Client: A phenylalanine sits amid the helical site on my target, a PadR-like transcriptional regulator from Methanobacterium.

The target reads: MEEKGSNPLEDSKSTNHDPNKLENELDCNSELSKLKKYDIKLLKSMKGFGKTLILWIISKERIHGYEIMSKINKVNPAEQEQLQGKPGKIYPILHDLEKAGLIEGTWESHGKRKVKYYEITEEGVQTLERIKKVFKCHRTALLEEFWRDIFDKND

My starting 63-residue minibinder reads: SEEDENDPESNRYWYQIMLNILRHLQRRFAKLVRQGRAASPEGRDLVADIGLMKFIMKMAMAQ

Backbone model:
Amino acid sequence: MEEKGSNPLEDSKSTNHDPNKLENELDCNSELSKLKKYDIKLLKSMKGFGKTLILWIISKERIHGYEIMSKINKVNPAEQEQLQGKPGKIYPILHDLEKAGLIEGTWESHGKRKVKYYEITEEGVQTLERIKKVFKCHRTALLEEFWRDIFDKND
Amino acid sequence: SEEDENDPESNRYWYQIMLNILRHLQRRFAKLVRQGRAASPEGRDLVADIGLMKFIMKMAMAQ
Repeated sequence: MEEKGSNPLEDSKSTNHDPNKLENELDCNSELSKLKKYDIKLLKSMKGFGKTLILWIISKERIHGYEIMSKINKVNPAEQEQLQGKPGKIYPILHDLEKAGLIEGTWESHGKRKVKYYEITEEGVQTLERIKKVFKCHRTALLEEFWRDIFDKND
Repeated sequence: SEEDENDPESNRYWYQIMLNILRHLQRRFAKLVRQGRAASPEGRDLVADIGLMKFIMKMAMAQ
């Protein structure tokens, strides 16, 4: 029962293709109905955001946990040292993503140390693609809010 | 939703990380705008990445 839309226009018999408004609403409801339960959890919490961010980082390159922490730390200003990536915030997420089958870790030797590298799986790619399609569906409203936030914020 | 972790420090950590990433991406896009390259492939990718992050963060903050 994962493809349940509440929008009346989700009926498969919808034939009108109002080019900009009705078609976009139908597409959004269809893409929302394609989300799996794990996808929804990624969208609905701050921890889910952390998982999505780390999954997105791993989708760009094969990478180990220290490099993930390093990338996250680089966006923090120096006065936010308490926000530097910590194993207790990041490795449980890596474990959860691996358990969910969205990433896969392999060990490599670097001198006398072993380092676990992560790469995205096919299911991980599909997870991000489903989330991206939901966002593209809503892009008009989100893009306007995004631009308003950028140029109207006091920061 | 009923997340198994309700640690205010963890929530504040990821919220602040998201804000810092968004500001970084926004600054990169603003640079492309000043260079007249907002419609470039890099500009379109940045807009898409920024938008996706904001969508996820907005949904997460609704909880």

How do they meet?

Consultant: That phenylalanine, target F49, touches M18 on the binder's second helix and M53 and I56 on its third. None of these binders has been made or assayed, so all structures and binding effects are predictions.

Client: In the first round, how does A39->G + D45->E alter the interaction?

Consultant: The predicted interaction is enhanced, so this becomes the parent sequence for further substitutions. On the third helix, D45 has no stable partner, whereas E45 forms a salt bridge and a backbone hydrogen bond with target R139. Glutamate's extra reach may explain the gain, though loop residue G39 also now brushes target W147.

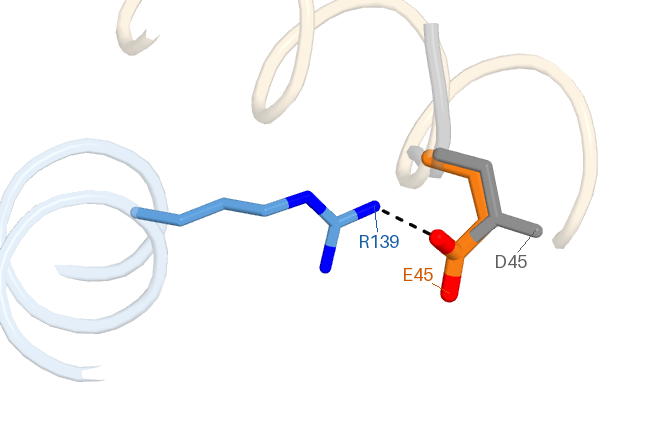
D45->E is shown by target R139, with the old side chain gray, the new one orange and target residues blue. The close-ups each come from a single predicted structure, whose polar contacts are dashed; some don't hold up in repeat predictions, and the text doesn't count them.

Client: Should N6->D + H24->S be avoided?

Consultant: Yes, predicted binding drops, and the parent sequence stays. H24, on the second helix, rests against target V75 and hydrogen-bonds to its backbone. Serine does neither, probably because it is too short. Binder position 6 makes no lasting contact either way.

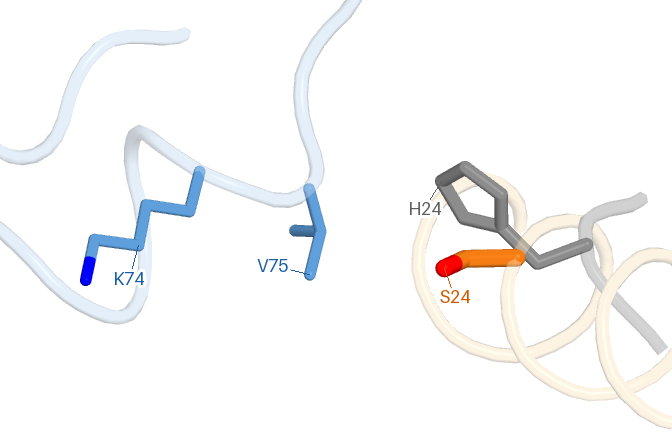
H24->S is shown with target K74 and V75.

Client: Which binds more strongly, E45->Q + F55->H or the parent sequence?

Consultant: The parent sequence, by a wide predicted margin. Uncharged Q45 loses both links to target R139. Further along the third helix, F55 lies against target H138 and L142, while the more polar histidine keeps only H138. The binder also shifts, and either substitution could be responsible.

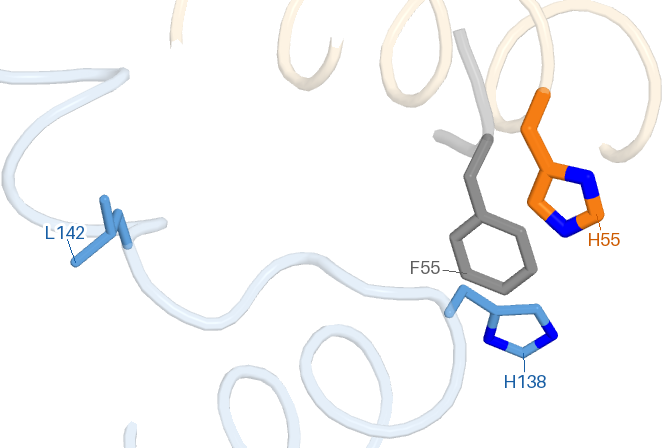
F55->H is shown with target H138 and L142.

Client: What does I17->Y + V33->I do to the interaction?

Consultant: It is predicted to strengthen it, and both substitutions join the parent sequence. On the second helix, I17 touches target I72 and V75. Y17 spans target F49, L53, I72 and N76, with hydrogen bonds to the backbone of the last two. A ring tipped with a hydroxyl seems suited to this greasy patch with polar edges. Binder position 33 stays out of contact, making tyrosine the likelier cause.

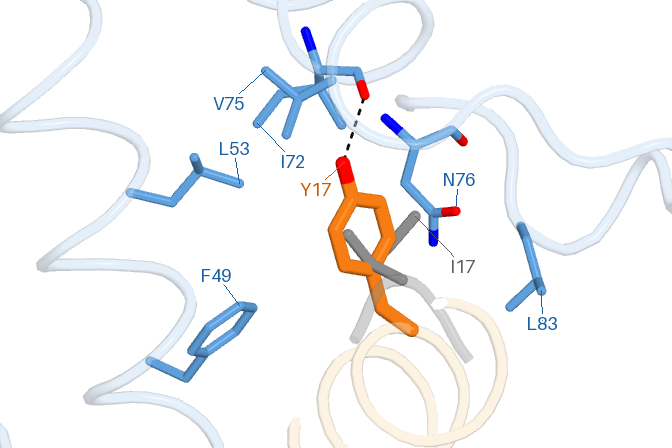
I17->Y is shown among target F49, L53, I72 and N76.

Client: Should I steer clear of W14->N + A62->W?

Consultant: Yes, modelled binding falls sharply. W14, on the second helix, lies across target M46, K47, G50 and I93, while A62 merely grazes target K44. The variant cannot be placed reliably, so its contacts are unknown. Small, polar asparagine probably cannot replace the broad ring, though the added tryptophan may also interfere.

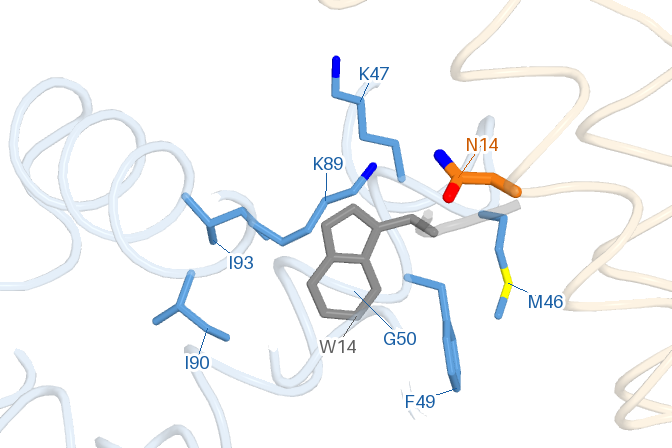
W14->N is shown with target M46, K47, G50 and I93.

Client: How does D7->S + E45->L rank against the parent sequence?

Consultant: The parent sequence is expected to bind far more strongly. No dependable arrangement emerges for the variant. Leucine cannot reproduce E45's salt bridge to target R139, and serine removes a negative charge near target K47, which D7 touches lightly. Both losses could matter.

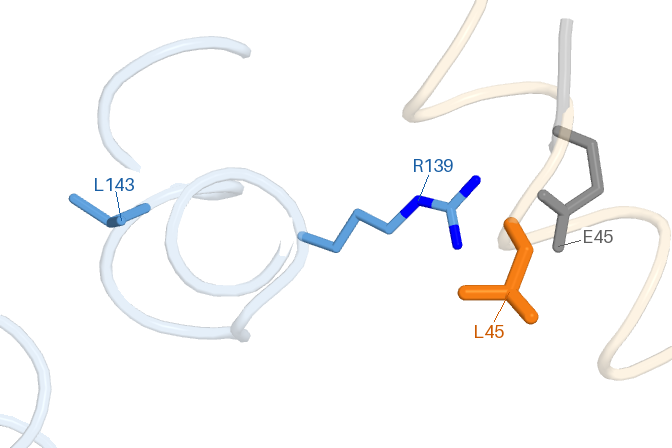
E45->L is shown with target R139 and L143.

Client: How does S1->N + Y13->K affect the interaction?

Consultant: The computed interaction is greatly diminished, leaving the binder's placement uncertain. Y13, on the second helix, nestles against target L83, Q84 and K89 and hydrogen-bonds to the backbone of the first two. Lysine lacks the ring and would bring positive charge toward target K89. S1 only skims target D96 and K99, so it seems the lesser suspect.

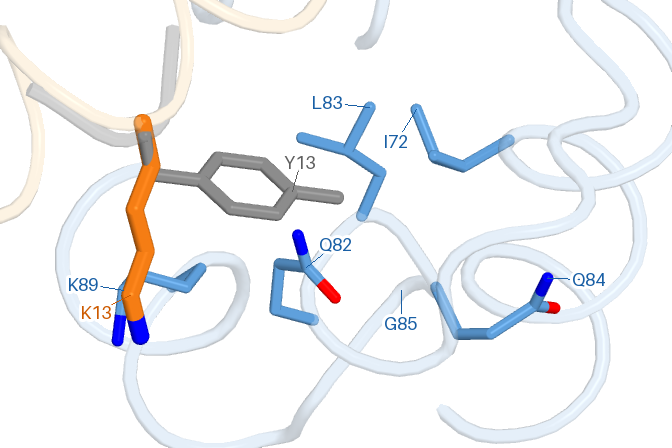
Y13->K is overlaid on the parent sequence's pose, near target L83, Q84 and K89.

Client: Is I21->Y + A48->I one to avoid?

Consultant: Yes, predicted binding drops steeply. On the second helix, I21 contacts target F49 and N76, whereas tyrosine meets L53 and V75 instead. On the third, A48 fits against target R139 and L143, whereas isoleucine just brushes F135. The binder shifts and its N20 loses a hydrogen bond to target N76, suggesting too much bulk at one or both positions.

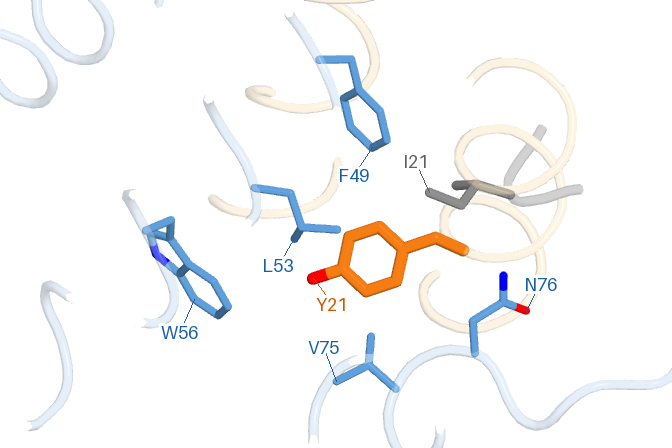
I21->Y is shown with target F49, L53, V75 and N76.

Client: Which is stronger in this round, E5->S + R37->K or the parent sequence?

Consultant: The variant appears stronger in the prediction and becomes the parent sequence. Neither position 5, in the first helix, nor position 37, in a loop, holds on to the target before or after. Binder E45 regains a backbone hydrogen bond to target R139, and binder F55 loses touch with target V134, but the contacts offer no clear explanation.

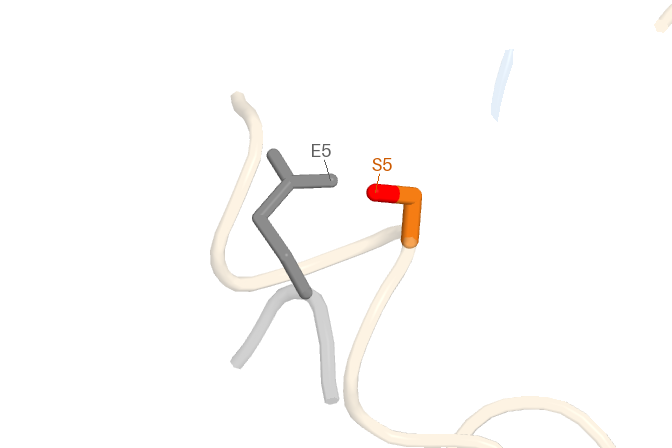
E5->S is shown with no target residue near enough to draw.

Client: How does Y13->E + W14->A change the interaction?

Consultant: It is predicted to be much weaker, with no trustworthy bound structure. The substitutions remove Y13's ring from target L83, Q84 and K89, and W14's from a surface including target M46, I54, I90 and I93. Glutamate and alanine presumably cover too little of this area, though their effects cannot be separated.

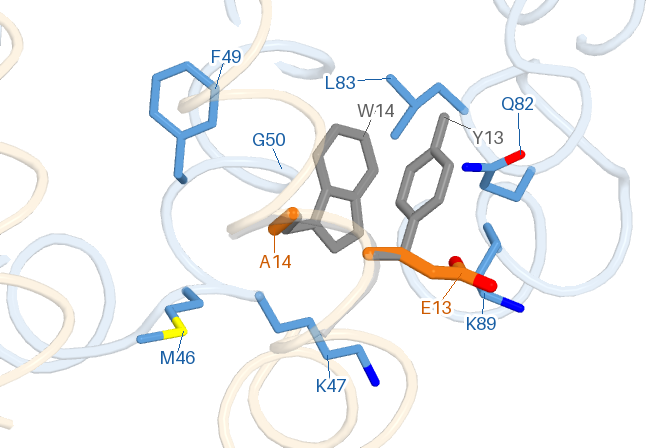
Y13->E + W14->A is overlaid on the parent sequence's pose, near target M46, K47, G50, L83 and K89.

Client: Should S10->K + I21->T be avoided?

Consultant: Yes, expected binding declines. T21 gains a hydrogen bond to target N76 but gives up isoleucine's contact with target F49, and binder N20 loses its own bond to N76. That may be a poor trade. S10's faint contacts with target K47 and K89 also vanish with lysine, perhaps through charge repulsion.

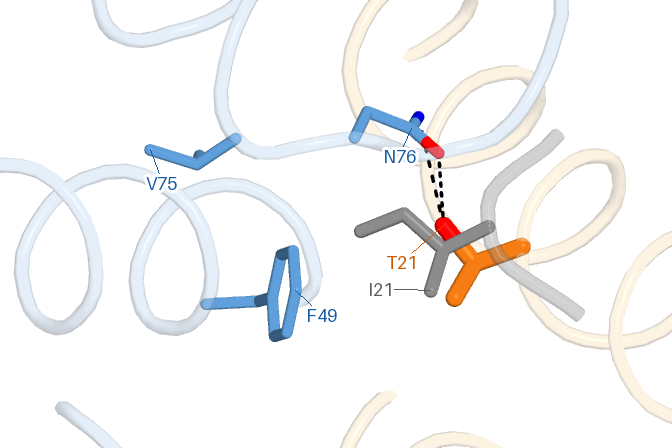
I21->T is shown with target F49, V75 and N76.

Client: Where does Y17->M + A60->M stand against the parent sequence?

Consultant: The parent sequence binds far more strongly in the model. M17 still touches target I72 but loses tyrosine's hydrogen bond and its contacts with target F49, L53 and N76. Near the end of the third helix, M60 adds packing against target L43 and F49, yet lacks A60's backbone hydrogen bond with L43. Either loss may contribute.

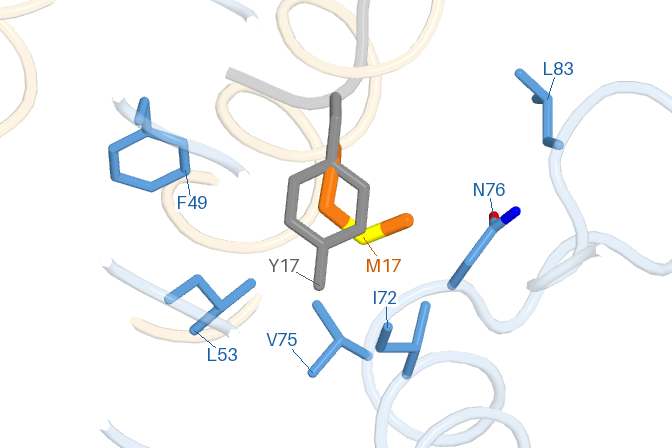
Y17->M is shown among target F49, L53, I72 and N76.

Client: What happens to the interaction with Y13->R + M59->Y?

Consultant: It is greatly diminished in the prediction, and the variant's position is unresolved. Arginine, like lysine, probably replaces Y13's ring poorly beside target L83 and the positive K89. However, M59 normally rests on target L43, and a stiffer, broader tyrosine could disturb that fit too.

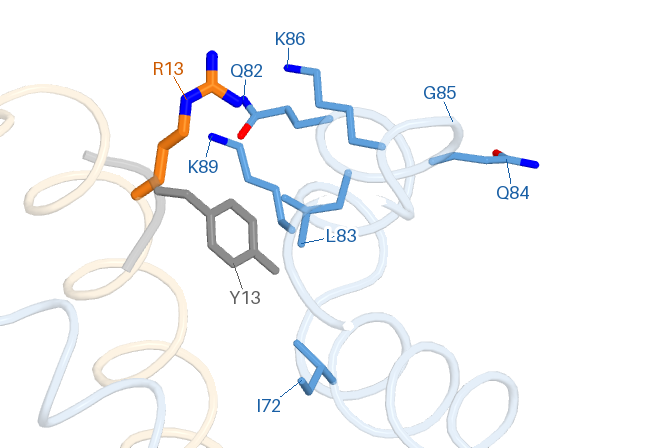
Y13->R is shown with target L83, Q84 and K89.

Client: Do I need to avoid Y15->G + G51->E?

Consultant: Not necessarily; it is predicted to be about neutral, and the parent sequence stays. Removing Y15's ring leaves only a light touch on target M46, while E51 settles against target L142, which glycine hardly reaches. The changes may offset each other, or both may matter little.

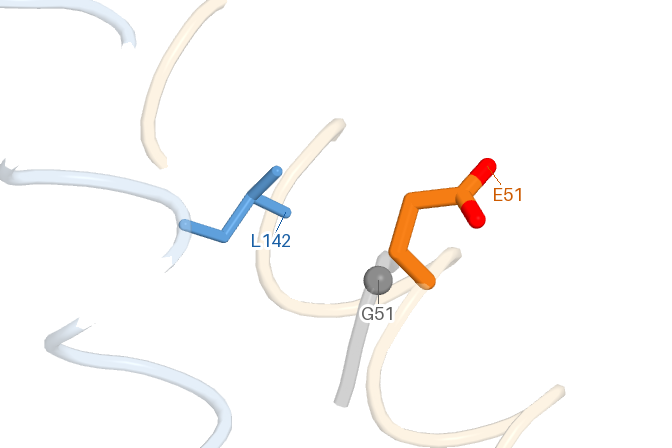
G51->E is shown with target L142.

Client: Which ranks higher, D4->H + Y17->N or the parent sequence?

Consultant: The parent sequence has much stronger computed binding. On the first helix, D4 contacts target K47 and forms a salt bridge with target K51, although it lies near the like-charged D96. Histidine keeps none of this. N17 hydrogen-bonds to target N76 and the L83 backbone but loses tyrosine's packing, and the binder shifts. Those polar bonds apparently cannot cover the combined losses.

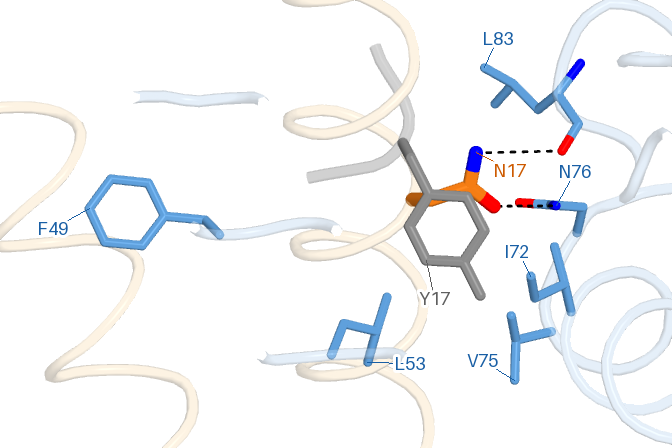
Y17->N is shown among target F49, L53, I72, N76 and L83.

Client: How does Y17->I + G39->N alter the interaction?

Consultant: The modelled interaction is much diminished. Restoring isoleucine shrinks position 17's contacts to target I72 alone, without the hydrogen bond, and binder Y13 loses its bond to target L83. Loop position 39 has no persistent contact in either form, which again points toward the tyrosine, although replacing glycine could affect the loop.

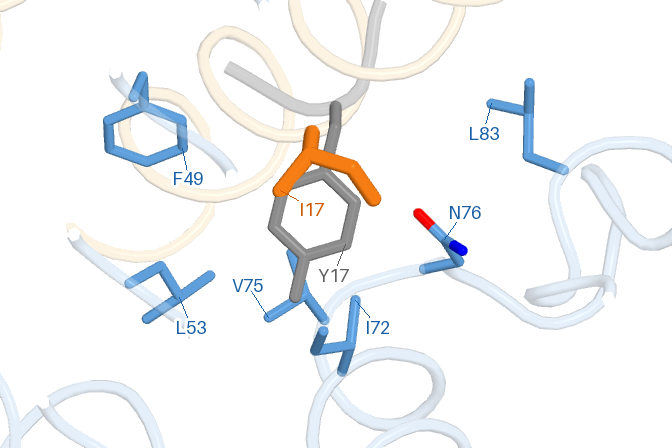
Y17->I is shown among target F49, L53, I72 and N76.

Client: Which design comes out best overall?

Consultant: The one carrying E5->S + I17->Y + V33->I + R37->K + A39->G + D45->E. Its predicted binding is far better than the starting design's, and its interface is modelled with confidence.

Its sequence is: SEEDSNDPESNRYWYQYMLNILRHLQRRFAKLIRQGKAGSPEGRELVADIGLMKFIMKMAMAQ

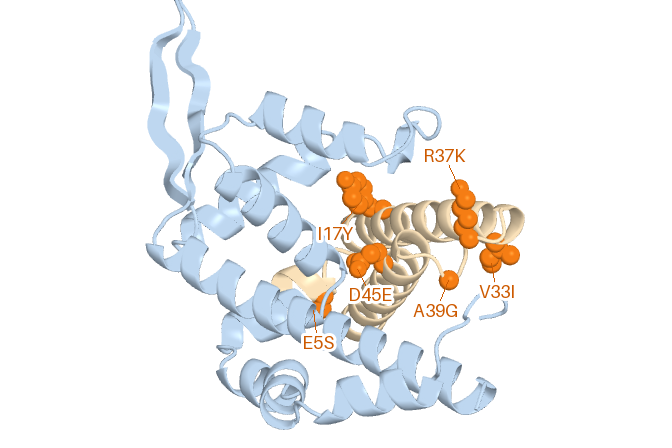
The whole complex is shown with the target pale blue, the binder pale orange and side chains that differ from the start as orange spheres.

Client: So what does this target want from a binder?

Consultant: The predictions favor three aromatic residues on the binder's second helix: Y13 against the target's L83 and Q84, W14 over its G50 and neighboring hydrophobic residues, and Y17 reaching its F49 and L53 while bonding to the I72 backbone. They also favor a medium-sized hydrophobic residue at binder position 21, against target F49.

On the third helix, they favor glutamate at 45 to pair with target R139, a small residue at 48, and retaining F55, M59 and A60. Acidic binder residues at 4 and 7 complement target K51 and K47.

They disfavor charged replacements at binder position 13, small ones at 14, nonaromatic ones at 17 and uncharged ones at 45. Because every round pairs two substitutions, each preference is an inference, best supported at 13, 14, 17 and 45, where different variants agree.